Mutational analysis of a minibinder against a bacterial DUF2513 domain-containing protein

The target is a bacterial DUF2513 domain-containing protein, with the sequence MTTQQTNIERFNELTAKIFAALYASFPVRLALEGTDYGMDDTQTNDKGRTRFNNPEEAKFFLATVNWLLNAGYIDFTHLAGGFPGKAVLTAKGLEVLKAMPATLSPQESLGDLLVSGVKTGAKEALQKGVTYALSAGAAFAWQRITT

The starting design is a 78-residue minibinder, with the sequence PPRRRARFRAYFRLFAVLYGRANGIFRDYNLEPVFEFIANNDEIDIEDVEELLKDADFSPEERAEFIRQYKEFLERRQ

Computed backbone of the complex, before any changes:
Amino acid sequence: MTTQQTNIERFNELTAKIFAALYASFPVRLALEGTDYGMDDTQTNDKGRTRFNNPEEAKFFLATVNWLLNAGYIDFTHLAGGFPGKAVLTAKGLEVLKAMPATLSPQESLGDLLVSGVKTGAKEALQKGVTYALSAGAAFAWQRITT
Amino acid sequence: PPRRRARFRAYFRLFAVLYGRANGIFRDYNLEPVFEFIANNDEIDIEDVEELLKDADFSPEERAEFIRQYKEFLERRQ
């Protein structure tokens, strides 16, 4: 079996969904639950035990979330034992998503473009929107360091 | 259905903390809150935990130590 989606495309799609949800709810924190991001439910093995249907999807999701956290776009409430709490956009994440780039969303914010694109399944718009958002965030951080 | 979604949510949260520890994503975990989560969750038993530890790339030695500590926690909890 072959996949038609690259890791970058998978990452962009998950990031678009995460950004859209957190932008729409800002500043109210949200739990990022796997079922909302295309992960499978559980299955029953030959011994009647419950296990993940597709643990590789869960691992990729967690890697995506961890990257967004470390890159400074989202933040989490810190819970005992290391459980992830609810998430919210950081100042950097919010600022990037409030932008209105003329070539992509001249009449609305990038965040609004992602919210609409997730609702309508506009995958190309999501890919381009996330690419723009992350490039803008990288340039923003660089500017702060060099000025 | 609500019960199946609750079961998946519990599984995912437990997997996230276990996988994060094993792969450096979420470090410096105090295991007692993890043990409390497992003990208080009717949807997860110890055989499920063993499967999750395998899926989270725990070595056989790490899995045995986790289970040993969990059983000690259960004894203290009573």
């Amino acid at each position: 079996m072959t996949t038609q989606q690259t890791n970058i495309e998978r990452f962009n799609e998950l990031t678009a969904k995460i950004f859209a949800a957190l932008y729409a709810s800002f500043p109210v924190r949200l739990a990022l639950e796997g079922t909302d991001y295309g992960m499978d439910d559980t299955q029953t093995n030959d011994k009647g035990r419950t296990r993940f249907n597709n643990p590789e999807e869960a691992k990729f999701f967690l890697a995506t979330v961890n990257w967004l956290l470390n890159a400074g776009y989202i933040d989490f409430t810190h819970l005992a034992g290391g459980f992830p709490g609810k998430a919210v956009l950081t100042a950097k994440g919010l600022e990037v998503l409030k932008a209105m780039p003329a070539t992509l969303s001249p009449q609305e914010s990038l965040g609004d473009l992602l919210v609409s694109g997730v609702k309508t399944g506009a995958k190309e718009a999501l890919q381009k929107g996330v690419t723009y958002a992350l490039s803008a965030g990288a340039a923003f951080a660089w500017q702060r360091i060099t000025t | 259905p609500p019960r199946r979604r609750a079961r998946f949510r519990a599984y995912f949260r437990l997997f996230a903390v276990l996988y994060g520890r094993a792969n450096g994503i979420f470090r410096d975990y105090n295991l007692e809150p993890v043990f409390e989560f497992i003990a208080n969750n009717d949807e997860i038993d110890i055989e499920d935990v063993e499967e999750l530890l395998k899926d989270a790339d725990f070595s056989p030695e790490e899995r045995a130590e986790f289970i040993r500590q969990y059983k000690e926690f259960l004894e203290r909890r009573q």

All structures and binding outcomes described here are computed predictions rather than measurements.

The first round introduces D48E, and by the model's reckoning the variant is a far weaker binder than the running best, at this point the starting design. D48, in the binder's third helix, forms a hydrogen bond to the backbone of target T50, whereas the variant cannot be placed reliably on the target. Glutamate keeps the charge but adds a methylene group, so reach probably matters here. The starting design is retained.

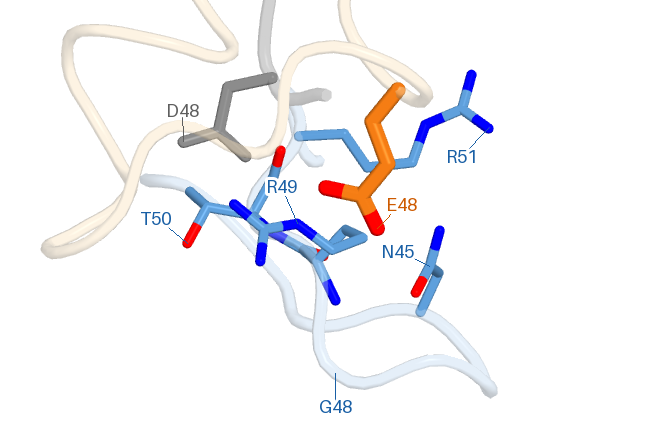
D48E laid onto the earlier design's pose near target R49, T50 and R51, with the old side chain gray, the new one orange and target residues blue. The close-ups each come from a single predicted structure, whose polar contacts are dashed; the description keeps to bonds found in a majority of the models.

With F8Y, Y19H and E51F together, the predicted hold on the target loosens sharply, and the set is discarded. In the binder's first helix, F8 lies among target G34, T35, M39, D40, T42 and F52, and Y19 rests against target K59 and L62. Binder E51 forms a salt bridge with target R51, which phenylalanine cannot make. The variant has no dependable binding geometry, and no one mutation can be blamed.

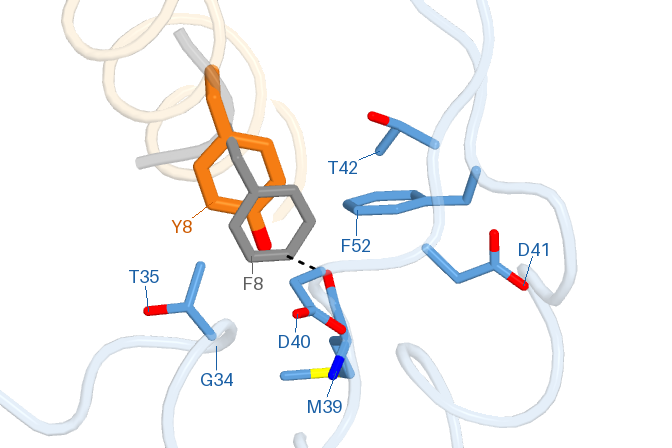
F8Y among target G34, T35, M39, D40 and F52.

V17I, tested alone, is a predicted loss for binding and is not kept. Both side chains reach from the first helix to target G82 and F83. Elsewhere, binder R9 loses its packing against target E33, while binder D48 gains contact with target R49. The extra carbon may nudge the helix, but the contacts offer no clear explanation.

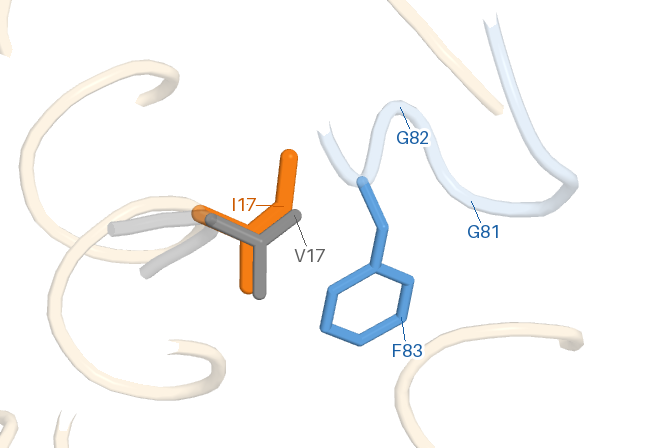
V17I beside target G81, G82 and F83.

Engineered into the running best, V17I, I25V and F37H are predicted to loosen binding, and are set aside. Binder I17 touches target F83 but not G82, and the shortened loop residue V25 still meets target N66. In the binder's second helix, H37 loses the contact F37 made with target F83. Since V17I is unfavorable alone, the other two need not be responsible.

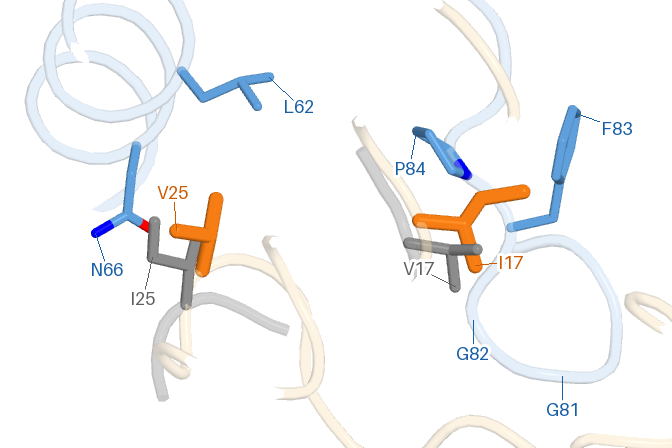
V17I and I25V with target L62, N66, G82 and F83.

The R5M, F8Y and Y19K variant is computed to be a much weaker binder, and is dropped with its placement unresolved. Methionine cannot reproduce the salt bridge from binder R5 to target D36, and lysine at binder position 19 would bring a like charge near target K59. F8Y appears in a second large loss, which casts suspicion on its added hydroxyl without isolating it.

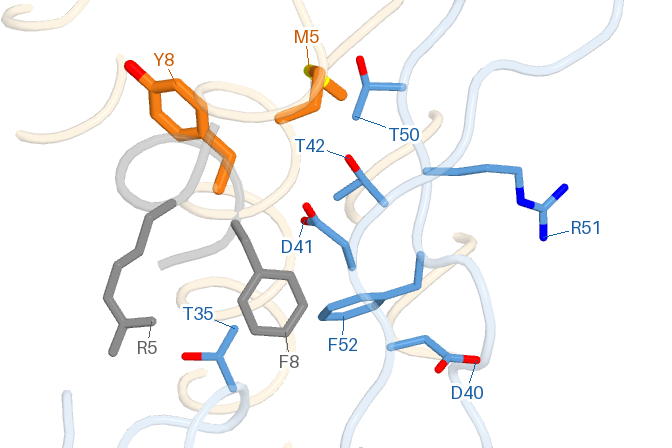
F8Y and R5M laid onto the earlier design's pose near target T35, D40 and F52.

With R13N, I25S and V34W, the modelled hold loosens greatly, leaving the running best in place. Binder R13 and V34 both lie against target F83, V34 also meets target G81, and binder I25 touches target N66. No credible complex emerges. Tryptophan may be too bulky for this site, although the two shorter polar replacements could also contribute.

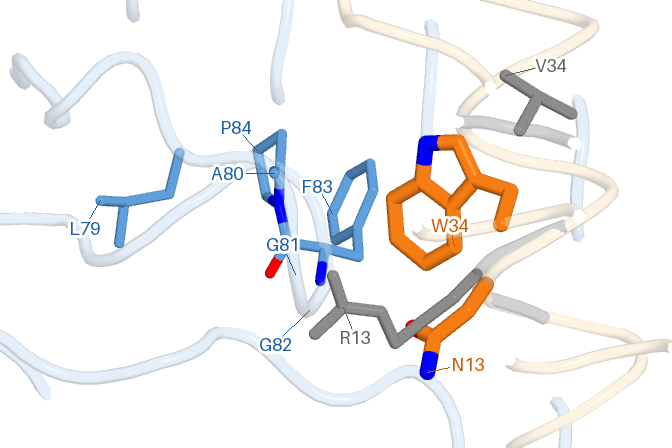
R13N and V34W near target G81, G82 and F83.

Taken together, F12R, Y29R and E51S amount to a large predicted loss and are rejected. Binder F12 sits among target G34, M39, F52, F61 and L62, a hydrophobic patch where burying a charge would be costly. This is a plausible reason why the variant finds no settled position, but it also loses the salt bridge to target R51 and alters a loop residue beside target G81.

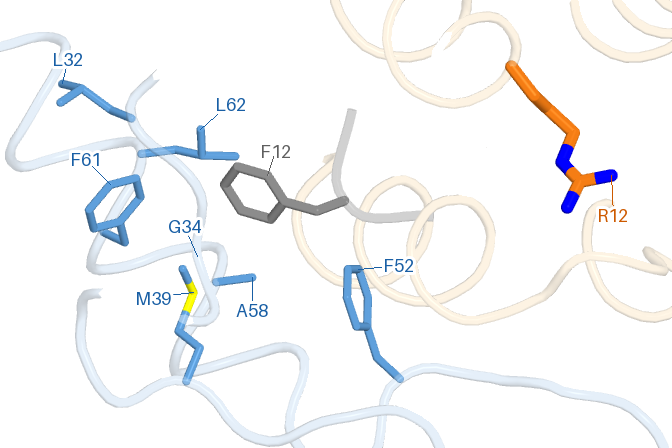
F12R laid onto the earlier design's pose among target M39, F52, F61 and L62.

Introduced alone, Y29I preserves predicted binding. The tyrosine in this binder loop only grazes target G81, and isoleucine sits more closely against it. The aromatic ring thus seems dispensable, but with no clear gain the mutation is not carried forward.

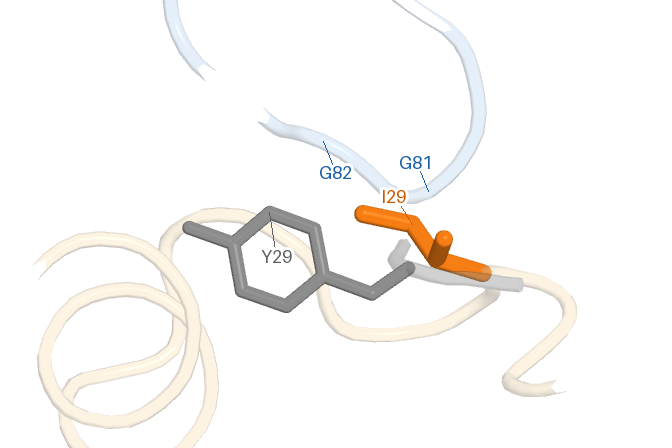
Y29I beside target G81 and G82.

According to the model, the A16G variant binds about as well as the running best and does not replace it. Removing the methyl group from the first helix leaves only a faint contact with target L62, while binder D45, E47 and D48 rearrange their contacts around target K47 and R49. The methyl either contributes little or is compensated for.

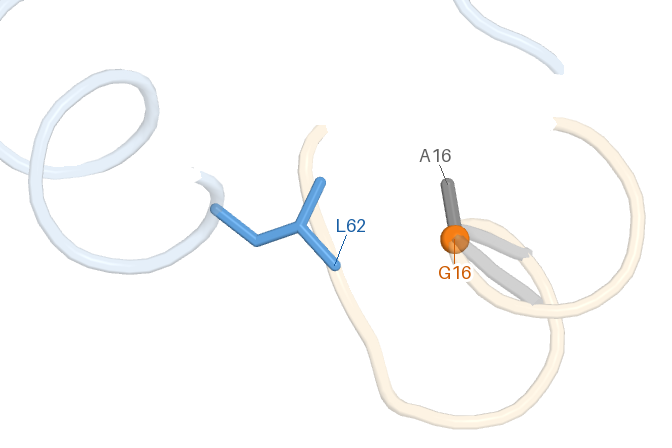
A16G beside target L62.

With D45Y, the predicted hold weakens drastically, and the aspartate is retained. D45, in the loop before the binder's third helix, forms a salt bridge with target R49; the tyrosine variant cannot be docked with confidence. The lost charge is a likely cause, although the large ring may also disturb the loop.

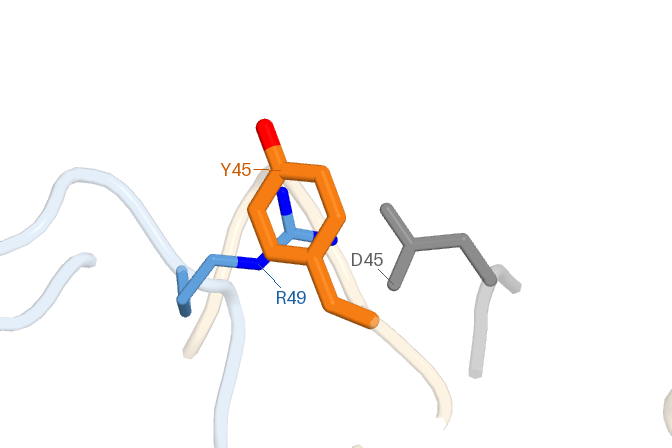
D45Y laid onto the earlier design's pose beside target R49.

V34P represents a severe loss in computed binding and is discarded. Binder V34 rests against target G81 and F83, and no reliable arrangement is found for the variant. Proline lacks a backbone amide hydrogen and here follows another proline, so it may distort the start of the second helix.

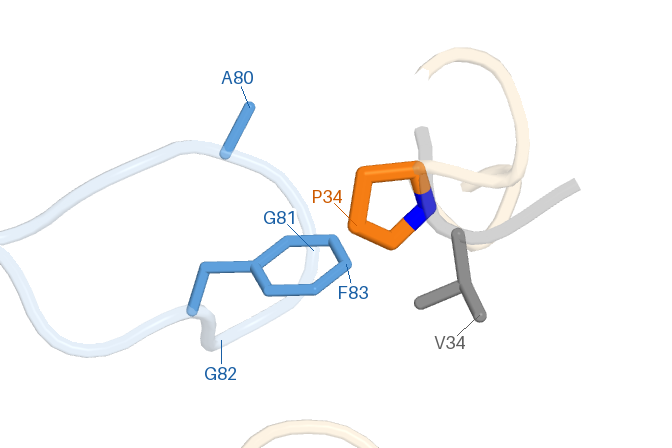
V34P laid onto the earlier design's pose near target G81 and F83.

Built into the running best, P1S, Y29V and P33S tighten predicted binding, and all three are carried forward. Binder position 1 makes no lasting target contact in either form. V29 lies against target G82 and F83, where tyrosine only brushed G81, and S33 keeps proline's contact with target G81 while losing A80. Binder I25 also gains target L62, and binder D55 gains target F52. Smaller or less rigid residues may let this region settle more closely, but the credit belongs to the set.

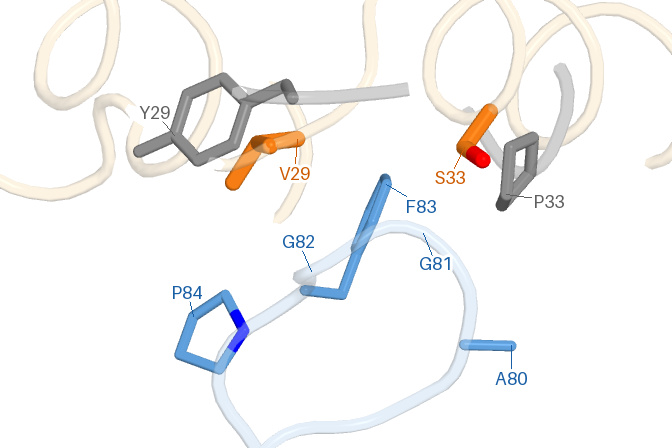
P33S and Y29V along target A80, G81, G82 and F83.

By the model's estimate, the V17S, S33V and E51I variant binds far more weakly than the new running best and is not adopted. Serine removes nonpolar surface facing target F83, valine adds a branch beside target G81, and isoleucine cannot form the salt bridge to target R51. The variant's placement is uncertain, so these effects cannot be separated.

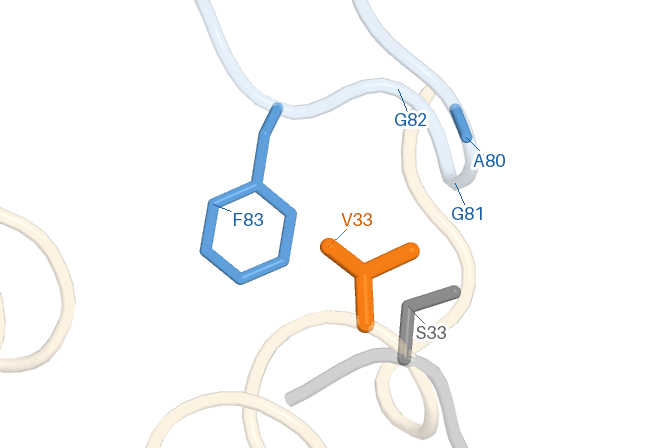
S33V laid onto the earlier design's pose near target G81 and F83.

With F37E, the predicted hold is essentially unchanged, and the running best stands. Glutamate still leans against target F83, presumably through its methylene groups, so an aromatic ring appears unnecessary at this binder position.

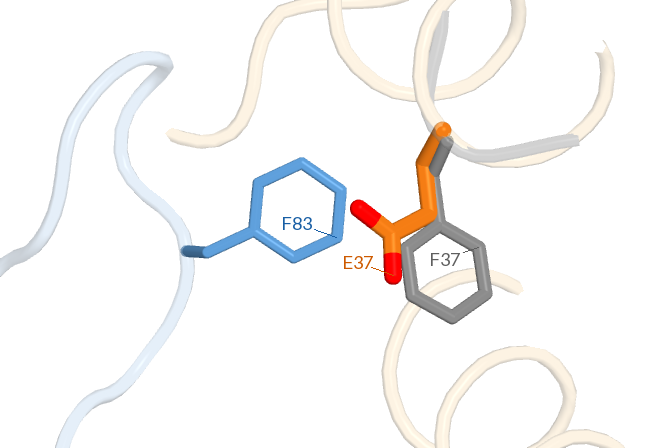
F37E beside target F83.

N30F proves a major loss for predicted binding and is rejected. Binder N30, in the loop before the second helix, nestles against target G81, and their backbones share a hydrogen bond. The variant yields no trustworthy complex, perhaps because the ring crowds this close approach or changes the loop's shape.

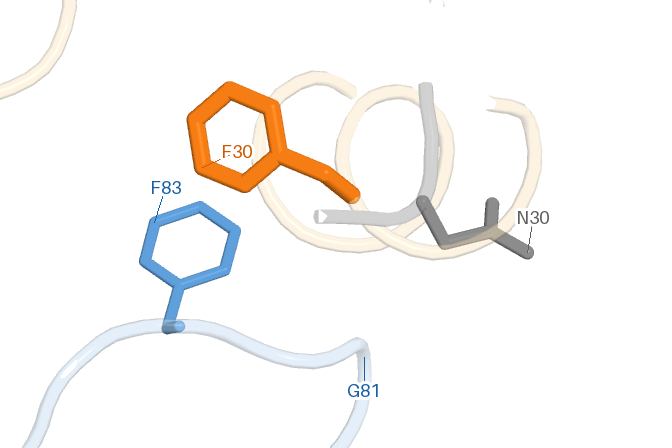
N30F laid onto the earlier design's pose near target G81 and F83.

Engineered together, F8R, N30T and E51N roughly preserve computed binding and are not kept. Binder R8 trades the broad contacts of phenylalanine for a salt bridge with target D40. Binder T30 loses target G81, and binder N51 touches target R51 without a salt bridge. None of the original side chains is therefore indispensable, though gains may offset losses. The tolerance of threonine suggests that N30F suffers from more than a lost hydrogen bond.

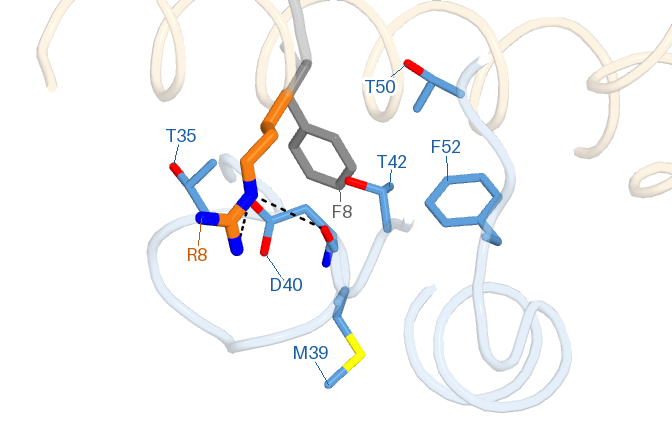
F8R among target T35, M39, D40 and F52.

In the model, the R9H, I25V and D48N variant is a weaker binder than the running best, which is retained. Binder H9 replaces a salt bridge to target E33 with a hydrogen bond, and binder V25 exchanges target L62 for L69 while keeping N66. Binder N48 hydrogen bonds to the backbone of target T50, but the salt bridges from binder positions 45, 47 and 48 to target R49 all disappear. Weaker charge pairing may explain the result, although I25V is not isolated.

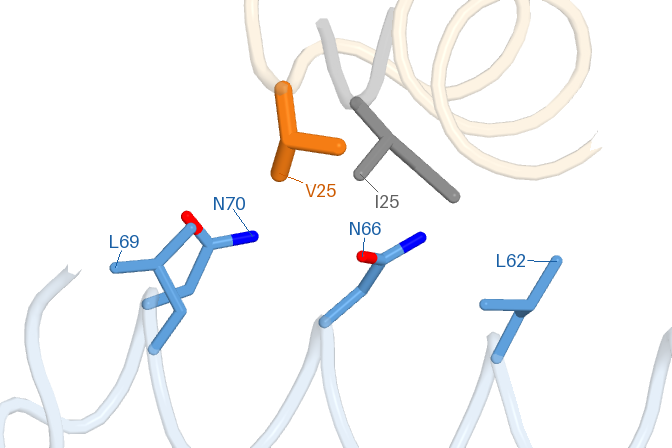
I25V near target L62, N66 and L69.

With R5W, D55A and D57F, the expected hold loosens markedly, and the set is discarded. Binder R5, D55 and D57 form salt bridges with target D36, R51 and K59, respectively. None of the replacements carries a charge, which may be why the variant has no well-defined position on the target.

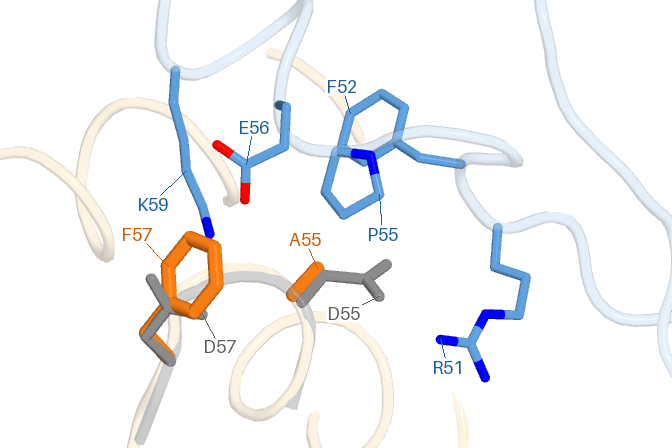
D55A and D57F laid onto the earlier design's pose near target R51 and K59.

Y11M emerges as a predicted gain for binding and becomes the running best. In the first helix, Y11 lies against target R51 and F52, whereas methionine only skims T50 and F52. Meanwhile, binder R7 gains a hydrogen bond to the backbone of target T50 and binder F15 reaches target P55, although binder F8 and D55 lose target T42 and F52, respectively. The slimmer, flexible side chain may allow its neighbors to fit better.

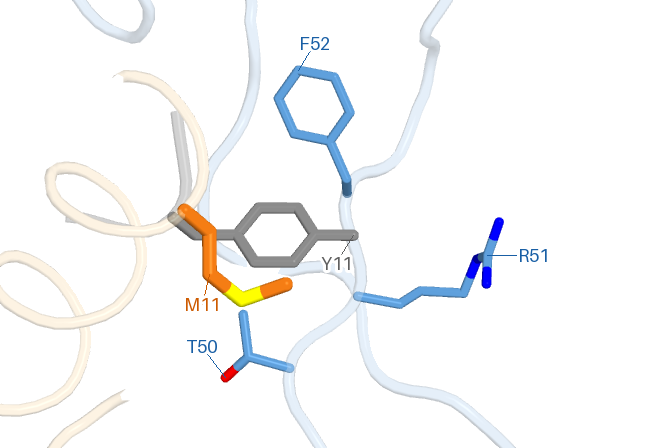
Y11M beside target T50, R51 and F52.

The best design overall carries P1S, Y11M, Y29V and P33S. It is predicted to bind far better than the starting design, through a confidently modelled interface, and has the sequence SPRRRARFRAMFRLFAVLYGRANGIFRDVNLESVFEFIANNDEIDIEDVEELLKDADFSPEERAEFIRQYKEFLERRQ

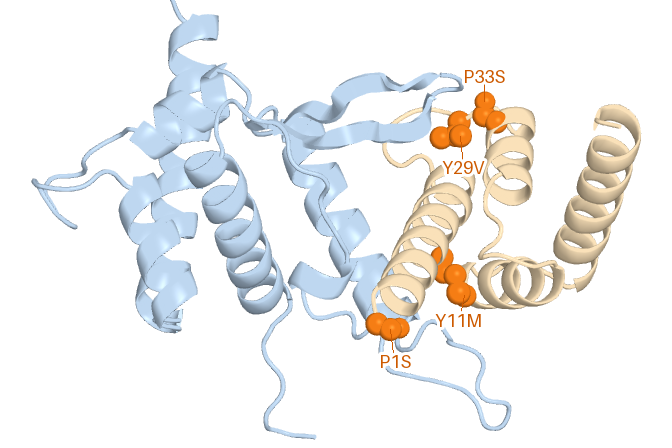
The whole final complex, with the target pale blue, the binder pale orange and side chains that differ from the start as orange spheres.

For this target, the predictions favor a hydrophobic center in which binder F8, F12, F15 and F26 cover target M39, F52, F61, L62 and V65. Aromatic residues are the safest choice there, although arginine at binder position 8 is tolerated in combination. At binder position 11, methionine is preferred to tyrosine. Around target G81 and F83, the model favors compact binder side chains, namely V17, V29, N30, S33 and V34, while position 37 is more permissive. Target R49, R51 and K59 are met by acidic binder residues at positions 45, 48, 51, 55 and 57, with aspartate preferred to glutamate at 48 and the charge at 51 apparently negotiable.

The predictions most directly disfavor isoleucine at binder position 17, phenylalanine at 30, proline at 34, tyrosine at 45 and glutamate at 48. On the weaker evidence of combined mutations, they also argue against tyrosine at 8, a buried charge at 12, a shorter side chain at 25 and the removal of several salt bridges at once.